# Reading a nanobody's interface with peptide deformylase

The nanobody in this study covered an exposed β-strand of peptide deformylase and an acidic loop beside it. In the starting design, CDR3 paired with the strand, backbone to backbone, while CDR2 reached toward the loop. All structures and binding outcomes here came from computation, not from measurement.

Target sequence: MAIRNIRKIGDDVLRKKCKEITEITPRDLVLIKDMAETMYAADGVGLAAPQVGILKRLFVIDIRDEEGLMVFINPEILETSGSQIDDEGCLSVPGESCEVERPNYVKVRAFNEKGEQFILEAEGLLARAVLHENDHLNGVLYVDYRK

Starting nanobody: QVQLVESGGGLVQAGDSLRLSCAASGRTFSIKSTAWFRQAPGKEREFVAAIRSSDGRTYYADSVRGRFTISKDNAKNTVNLRMNSLKSEDTAIYYCAASEYILLNPGRSEDAYDYWGQGTQVTVSS

Predicted complex (target, then binder):
Amino acid sequence: MAIRNIRKIGDDVLRKKCKEITEITPRDLVLIKDMAETMYAADGVGLAAPQVGILKRLFVIDIRDEEGLMVFINPEILETSGSQIDDEGCLSVPGESCEVERPNYVKVRAFNEKGEQFILEAEGLLARAVLHENDHLNGVLYVDYRK
Amino acid sequence: QVQLVESGGGLVQAGDSLRLSCAASGRTFSIKSTAWFRQAPGKEREFVAAIRSSDGRTYYADSVRGRFTISKDNAKNTVNLRMNSLKSEDTAIYYCAASEYILLNPGRSEDAYDYWGQGTQVTVSS
């Protein structure tokens, strides 16, 4: 229900390492809903918890494909392969984009908001989104790859 | 930990229908995704259909879409494949496969599945 303030580059929170969620609480469920609403209001395809000032290993993605909103709690990148080059932007770096090389394929394991484990094998834009959001959990921004 | 047993295979004529069943036993509560694969003589095993336990979403290979239906019977812990309008090219050993993970982007790769049955033969004569 609530739009959260998106933290911008220069804010120290974006550079900190996020902590694992050991128990999904009702407050976490509210955070997830707020993050999704914040992402949609900004026309984004992904949002990580540190971008709204919360240092938890949590991000959401919706690239407007048939799977819809995906929630990633305690994500673990299992495998990457291939390569792609495309423009990347970030809600925390408004008005900017640059070309970033990333793997074309990623296999990731995470928990959803119901506490269930899932595996996603993603390619292209979805793979880029997963890796972009996962970087936020480690204090890495896409501009770190800028030439 | 999970055992899968296929049944319902046999010899049928082209145009007939057949229903395969995959019975799961053991830690069946852990199964999140189930699929059918098939292997024709001299060919690699190929994806046929899958069903995801979390939301009942189904996926089909193009070669069977509109003819085959995958479904789950939660009371019996079975996943069924109803095959209509069978063709000679549907002749194969049909395998049931299951995963403890919810599989997104349908998980058509064999590596996505943890458990496999021994298979049941389907033969379609003209």

Residues are numbered sequentially along each chain, without an antibody numbering scheme.

## The acidic loop and the neighboring strand

The first candidate, R57M, was predicted to weaken binding relative to the starting design. In CDR2, the binder's Arg57 had formed salt bridges with the target's Glu66 and Glu67, also packing against Glu66 and hydrogen-bonding to its backbone. Methionine is long but uncharged, so lost attraction to the loop was a plausible cause, although the variant gave no reliable pose to inspect.

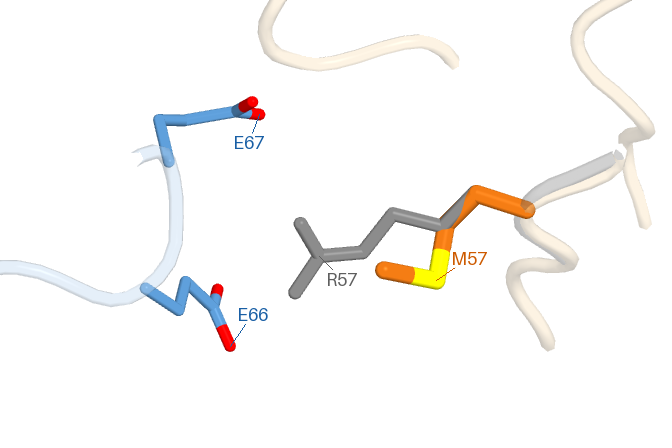
R57M overlaid on the earlier pose near the target's Glu66 and Glu67, with the old side chain gray, the new one orange and target residues blue. Only one of the repeated predictions is pictured each time, with dashes for its possible hydrogen bonds; the text goes by what most predictions agree on, which may be fewer bonds.

With N105F, in CDR3, binding was also likely to be poorer. The binder's Asn105 had rested on the target's Leu120 and hydrogen-bonded to the backbone of Glu121, while its own backbone bonded to Glu67. Phenylalanine could not be placed with confidence, but its ring cannot replace an amide's hydrogen bonding.

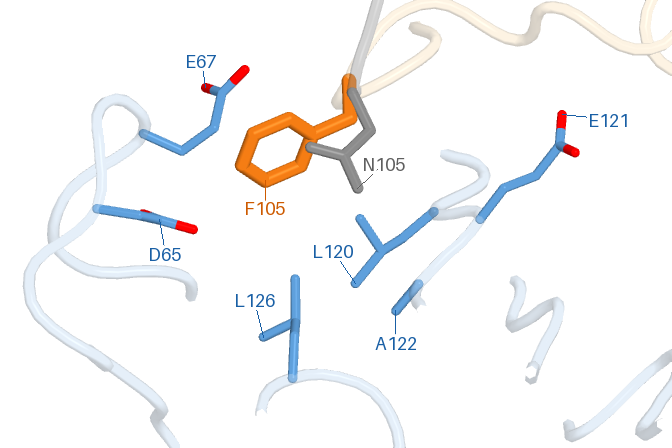
N105F with the target's Glu67, Leu120 and Glu121.

In the N105L variant, the binder's predicted hold was weaker, and the pose was uncertain. Leucine is much closer to asparagine in size, which suggested that losing polarity mattered more than adding bulk.

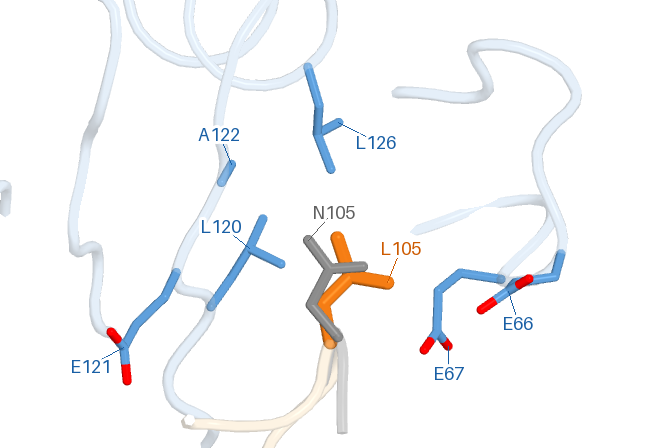
N105L beside the target's Glu67, Leu120 and Glu121.

I102L weakened predicted binding. The binder's Ile102 had packed against the target's Glu116 and Phe118 and made backbone hydrogen bonds with Gln117 and Ile119. No dependable pose emerged for leucine. Isoleucine branches at the β-carbon, which favors an extended backbone, so it may have supported the strand pairing better.

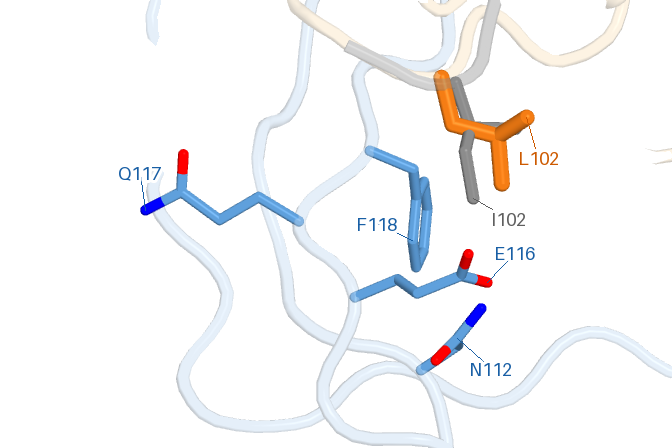
I102L near the target's Glu116, Gln117 and Phe118.

With N105I, the starting design was expected to remain the better binder. The model again settled on no clear arrangement. β-branching evidently did not make up for losing the binder's amide, which had bonded to the backbone of the target's Glu121.

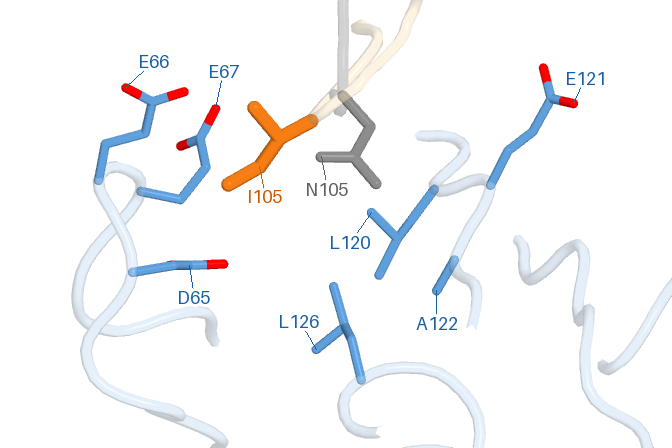
N105I among the target's Asp65, Glu67, Leu120 and Glu121.

In the modelled complex, a candidate combining R57S, Y101R and I102D bound less favorably than the starting design. The binder's Tyr101 had lain across the target's Arg109, Gln117 and Ile119, so an arginine there risked charge repulsion. Aspartate at 102 put an acid near the target's Glu116, and serine at 57 gave up the salt bridges. With no trustworthy pose and three simultaneous changes, none could be singled out.

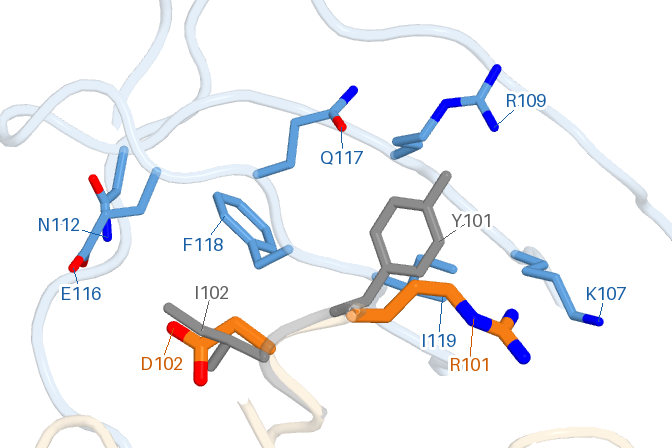
I102D and Y101R overlaid on the earlier pose, with the target's Arg109, Glu116, Phe118 and Ile119.

## The middle of CDR3 and its flanks

What L104V did to predicted binding was strengthen it greatly. The binder's Leu104 had packed against the target's Glu67, Met70, Phe118 and Leu120, with a backbone hydrogen bond to Ile119. Valine no longer reached Met70, but it kept the rest and added a backbone bond to Glu121.

Nearby, the binder's Leu103 picked up the target's Ile119, its Gly107 backbone bonded to Glu121, and its Arg108 met the target's Tyr105. The backbone bond from the binder's Asn105 to Glu67 was lost. The shorter, β-branched side chain probably let CDR3 lie more closely along the strand. This became the best design so far.

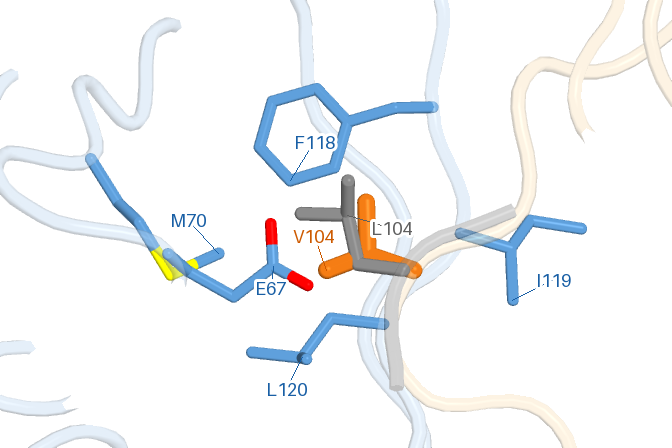
L104V with the target's Glu67, Met70, Phe118, Ile119 and Leu120.

With N105M added to that design, binding was likely to be much poorer. Methionine packed against the target's Leu120 and Leu126, and the binder's Arg57 gained packing on Glu67, but asparagine's hydrogen bond to the Glu121 backbone disappeared. Hydrophobic contact alone seemed a poor trade so close to the acidic loop.

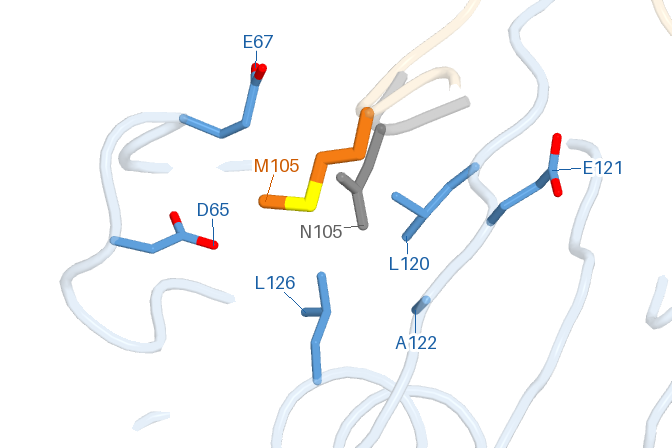
N105M near the target's Leu120, Glu121 and Leu126.

In the candidate carrying R57K, Y101H and P106A, the predicted hold was far weaker. Lysine kept the charge of the binder's Arg57, histidine shrank the ring that had covered the target's Arg109, Gln117 and Ile119, and alanine replaced a proline that had only grazed Glu121. The pose was too uncertain to show which change mattered.

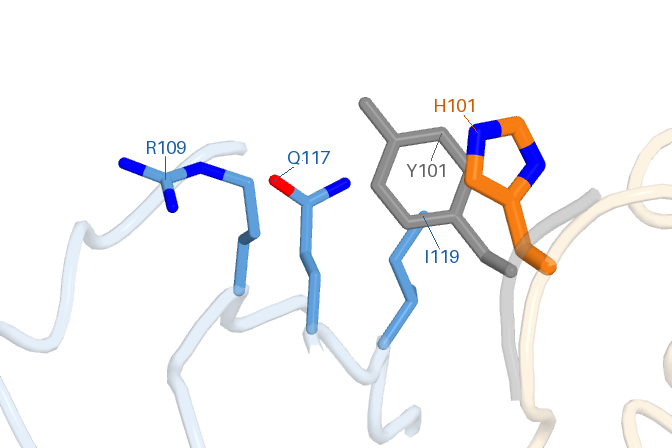
Y101H beside the target's Arg109, Gln117 and Ile119.

Together, R57G, R108K and S109E sharply weakened predicted binding. The binder's Arg108 had packed on the target's Tyr105 and formed a salt bridge with Glu123, while Ser109 had hydrogen-bonded to the target's Lys107. Both had also bonded to Glu121 through their backbones. No credible pose was found, but removing a positive charge at 57 and adding a negative one at 109 may have suited this glutamate-rich surface badly.

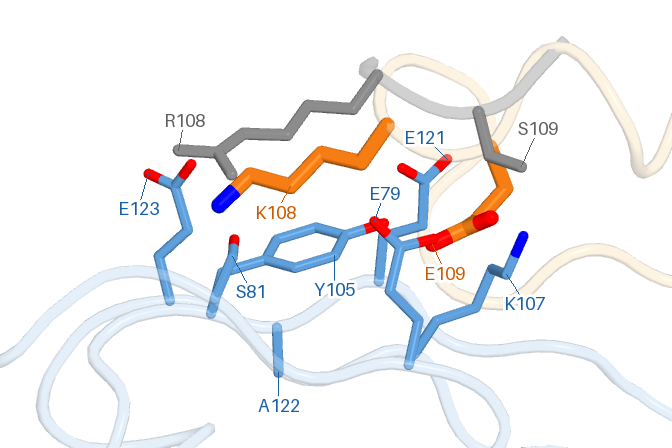
S109E and R108K overlaid on the earlier pose, with the target's Tyr105, Lys107, Glu121 and Glu123.

With N105R, the best design so far was expected to be outperformed. In place of asparagine's hydrogen bond to the target's Glu121 backbone, arginine formed salt bridges with Asp65 and Glu66 and packed on Glu67, Leu120 and Leu126. The binder's Leu103 lost its contact with Ile119. Methionine had reached the same two leucines, so the difference probably lay in arginine's charged tip, which could satisfy the acidic loop. N105R was carried forward with L104V.

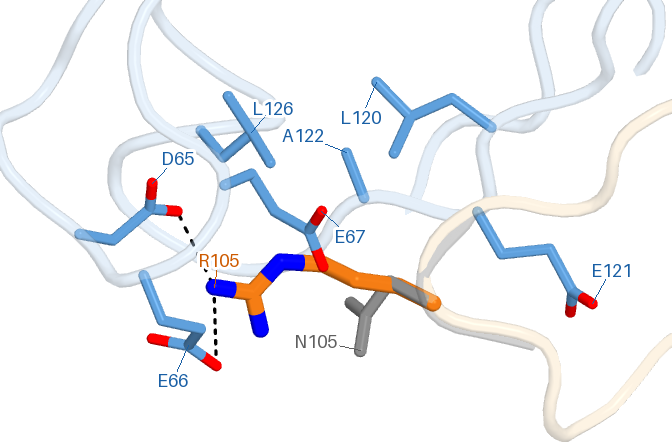
N105R with the target's Asp65, Glu66, Glu67, Leu120 and Leu126.

## The two ends of the paired strand

In the modelled complex, the combination of Y101F, I102Y and S109R bound far less favorably than the best design so far. It removed the hydroxyl from the binder's Tyr101, put a large ring where Ile102 had fitted against the target's Glu116 and Phe118, and replaced the serine bonded to the target's Lys107 with a like charge. Any of these could have hurt, and there was no reliable structure to help separate them.

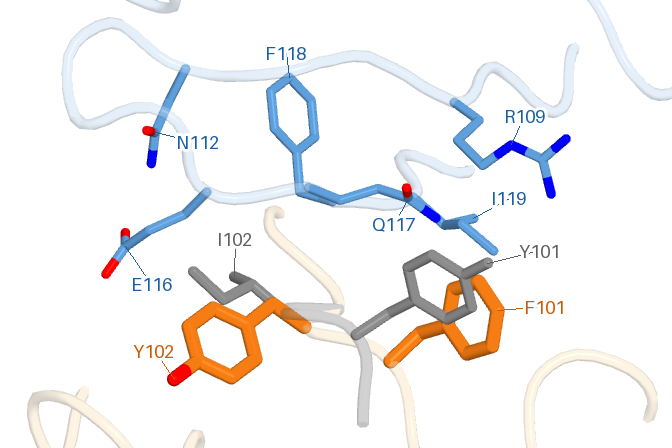
I102Y and Y101F near the target's Arg109, Glu116, Phe118 and Ile119.

What G107R did to predicted binding was leave it about where it was. Arginine kept the backbone bond that the binder's Gly107 had made to the target's Glu121, and added packing on Glu121 and Glu123 and a salt bridge to Glu123. The binder's Arg108 also gained a salt bridge to Glu79, and Ser109 packed on Glu121, while Arg57 lost its bridge to Glu66. The gains and the loss may have offset each other, and the substitution was not kept.

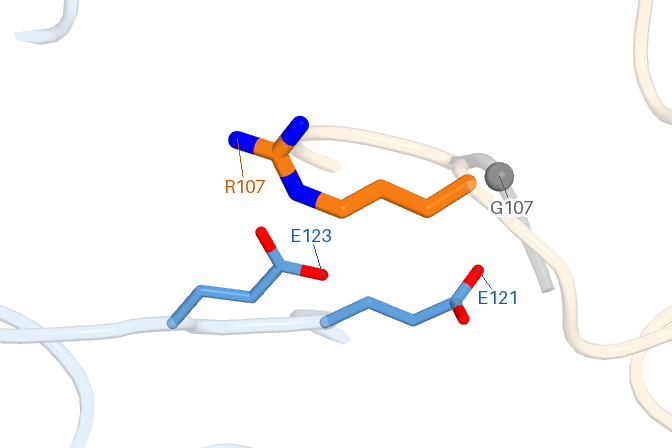
G107R with the target's Glu121 and Glu123.

With Y101H alone, binding was likely to be much poorer. Of the three target residues tyrosine had covered, histidine retained Ile119 and lost Arg109 and Gln117. The binder's Ile102 also lost its backbone bond to Gln117, and Arg57 gave up its Glu66 salt bridge while gaining packing on Glu67. The larger ring apparently helped hold this end of the pairing together. This substitution might also have accounted for the earlier triple candidate that contained it.

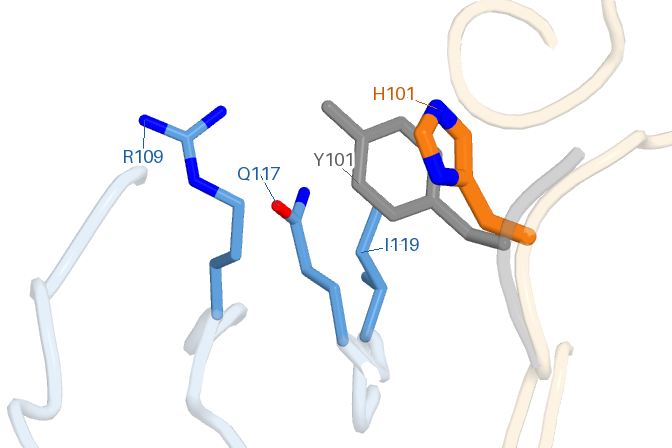
Y101H among the target's Arg109, Gln117 and Ile119.

In the candidate with R57K, G107R and E110L, the binder's predicted hold was stronger. Lysine at 57 only brushed the target's Glu66 and Glu67, where arginine had formed salt bridges. The binder's Arg107, Arg108 and Ser109 gained the same contacts as with G107R alone, and Tyr101 added a hydrogen bond to the target's Arg109. Neither glutamate nor leucine at 110 touched the target steadily.

The contacts did not fully explain the gain. G107R alone had been neutral, and removing a negative charge near an acidic surface may have helped, but the other two substitutions were never tested singly. All three were carried forward.

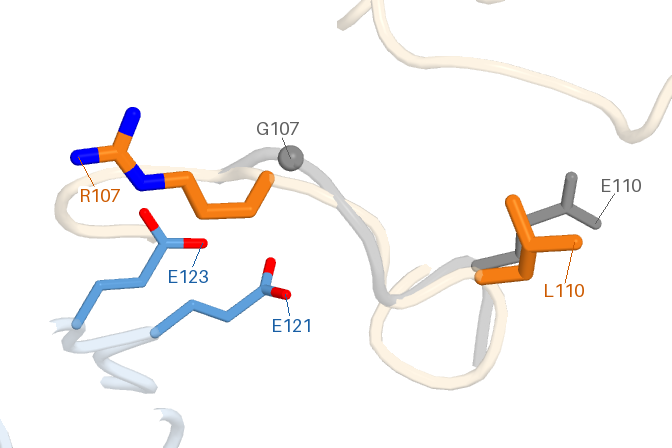
G107R and E110L, shown with the target's Glu121 and Glu123.

R107K left predicted binding essentially unchanged. Lysine reproduced arginine's backbone bond to the target's Glu121, its packing on Glu121 and Glu123, and its salt bridge to Glu123. Either basic side chain seemed to serve, and the binder kept Arg107.

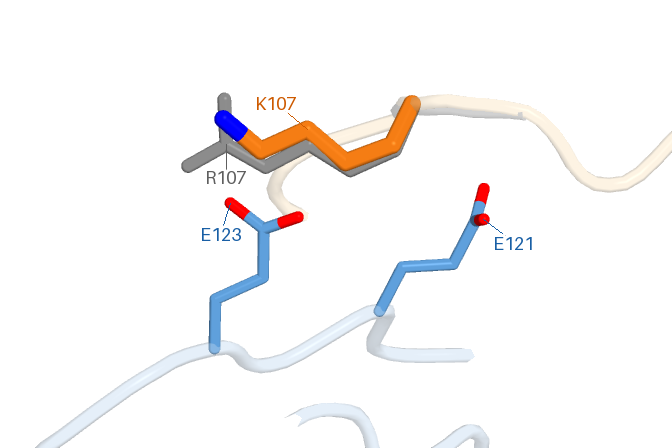
R107K beside the target's Glu121 and Glu123.

## The whole interface

The best design overall carried R57K, L104V, N105R, G107R and E110L. It had a confidently modelled interface and was predicted to bind far better than the starting nanobody.

Final nanobody: QVQLVESGGGLVQAGDSLRLSCAASGRTFSIKSTAWFRQAPGKEREFVAAIRSSDGKTYYADSVRGRFTISKDNAKNTVNLRMNSLKSEDTAIYYCAASEYILVRPRRSLDAYDYWGQGTQVTVSS

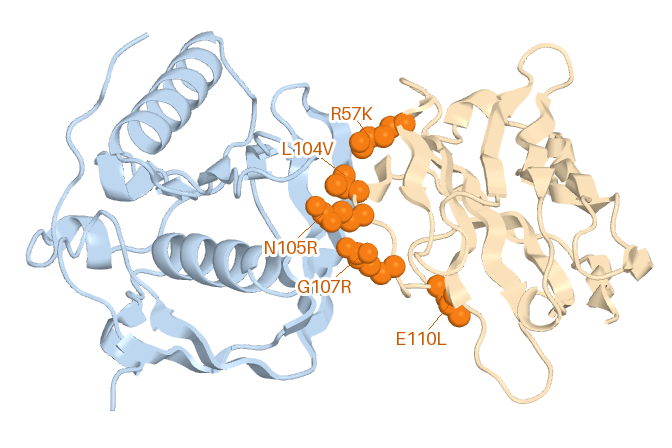
The final complex, with the target pale blue, the binder pale orange and side chains that differ from the start as orange spheres.

The predictions favored a CDR3 paired along the target's strand from Gln117 to Glu121. That meant β-branched hydrophobic residues at binder positions 102 and 104, isoleucine and valine respectively, with Tyr101 covering the target's Arg109, Gln117 and Ile119.

Around that core, they favored complementary charges. In the final model, the binder's Arg105 paired with the target's Asp65 while packing on Glu67 and Leu120, and its Arg108 reached Glu79. Arginine or lysine at binder position 107 met Glu123, though arginine alone brought no clear gain. The binder's Ser109 and Asp111 engaged the target's Lys107, and Tyr59 hydrogen-bonded to Glu67. A basic residue at 57 appeared useful even without firm salt bridges.

The predictions argued against leucine at binder positions 102 and 104, histidine at 101, methionine at 57 and purely hydrophobic side chains at 105. They favored side chains that preserved the backbone pairing and offered positive charge to the target's acidic edges.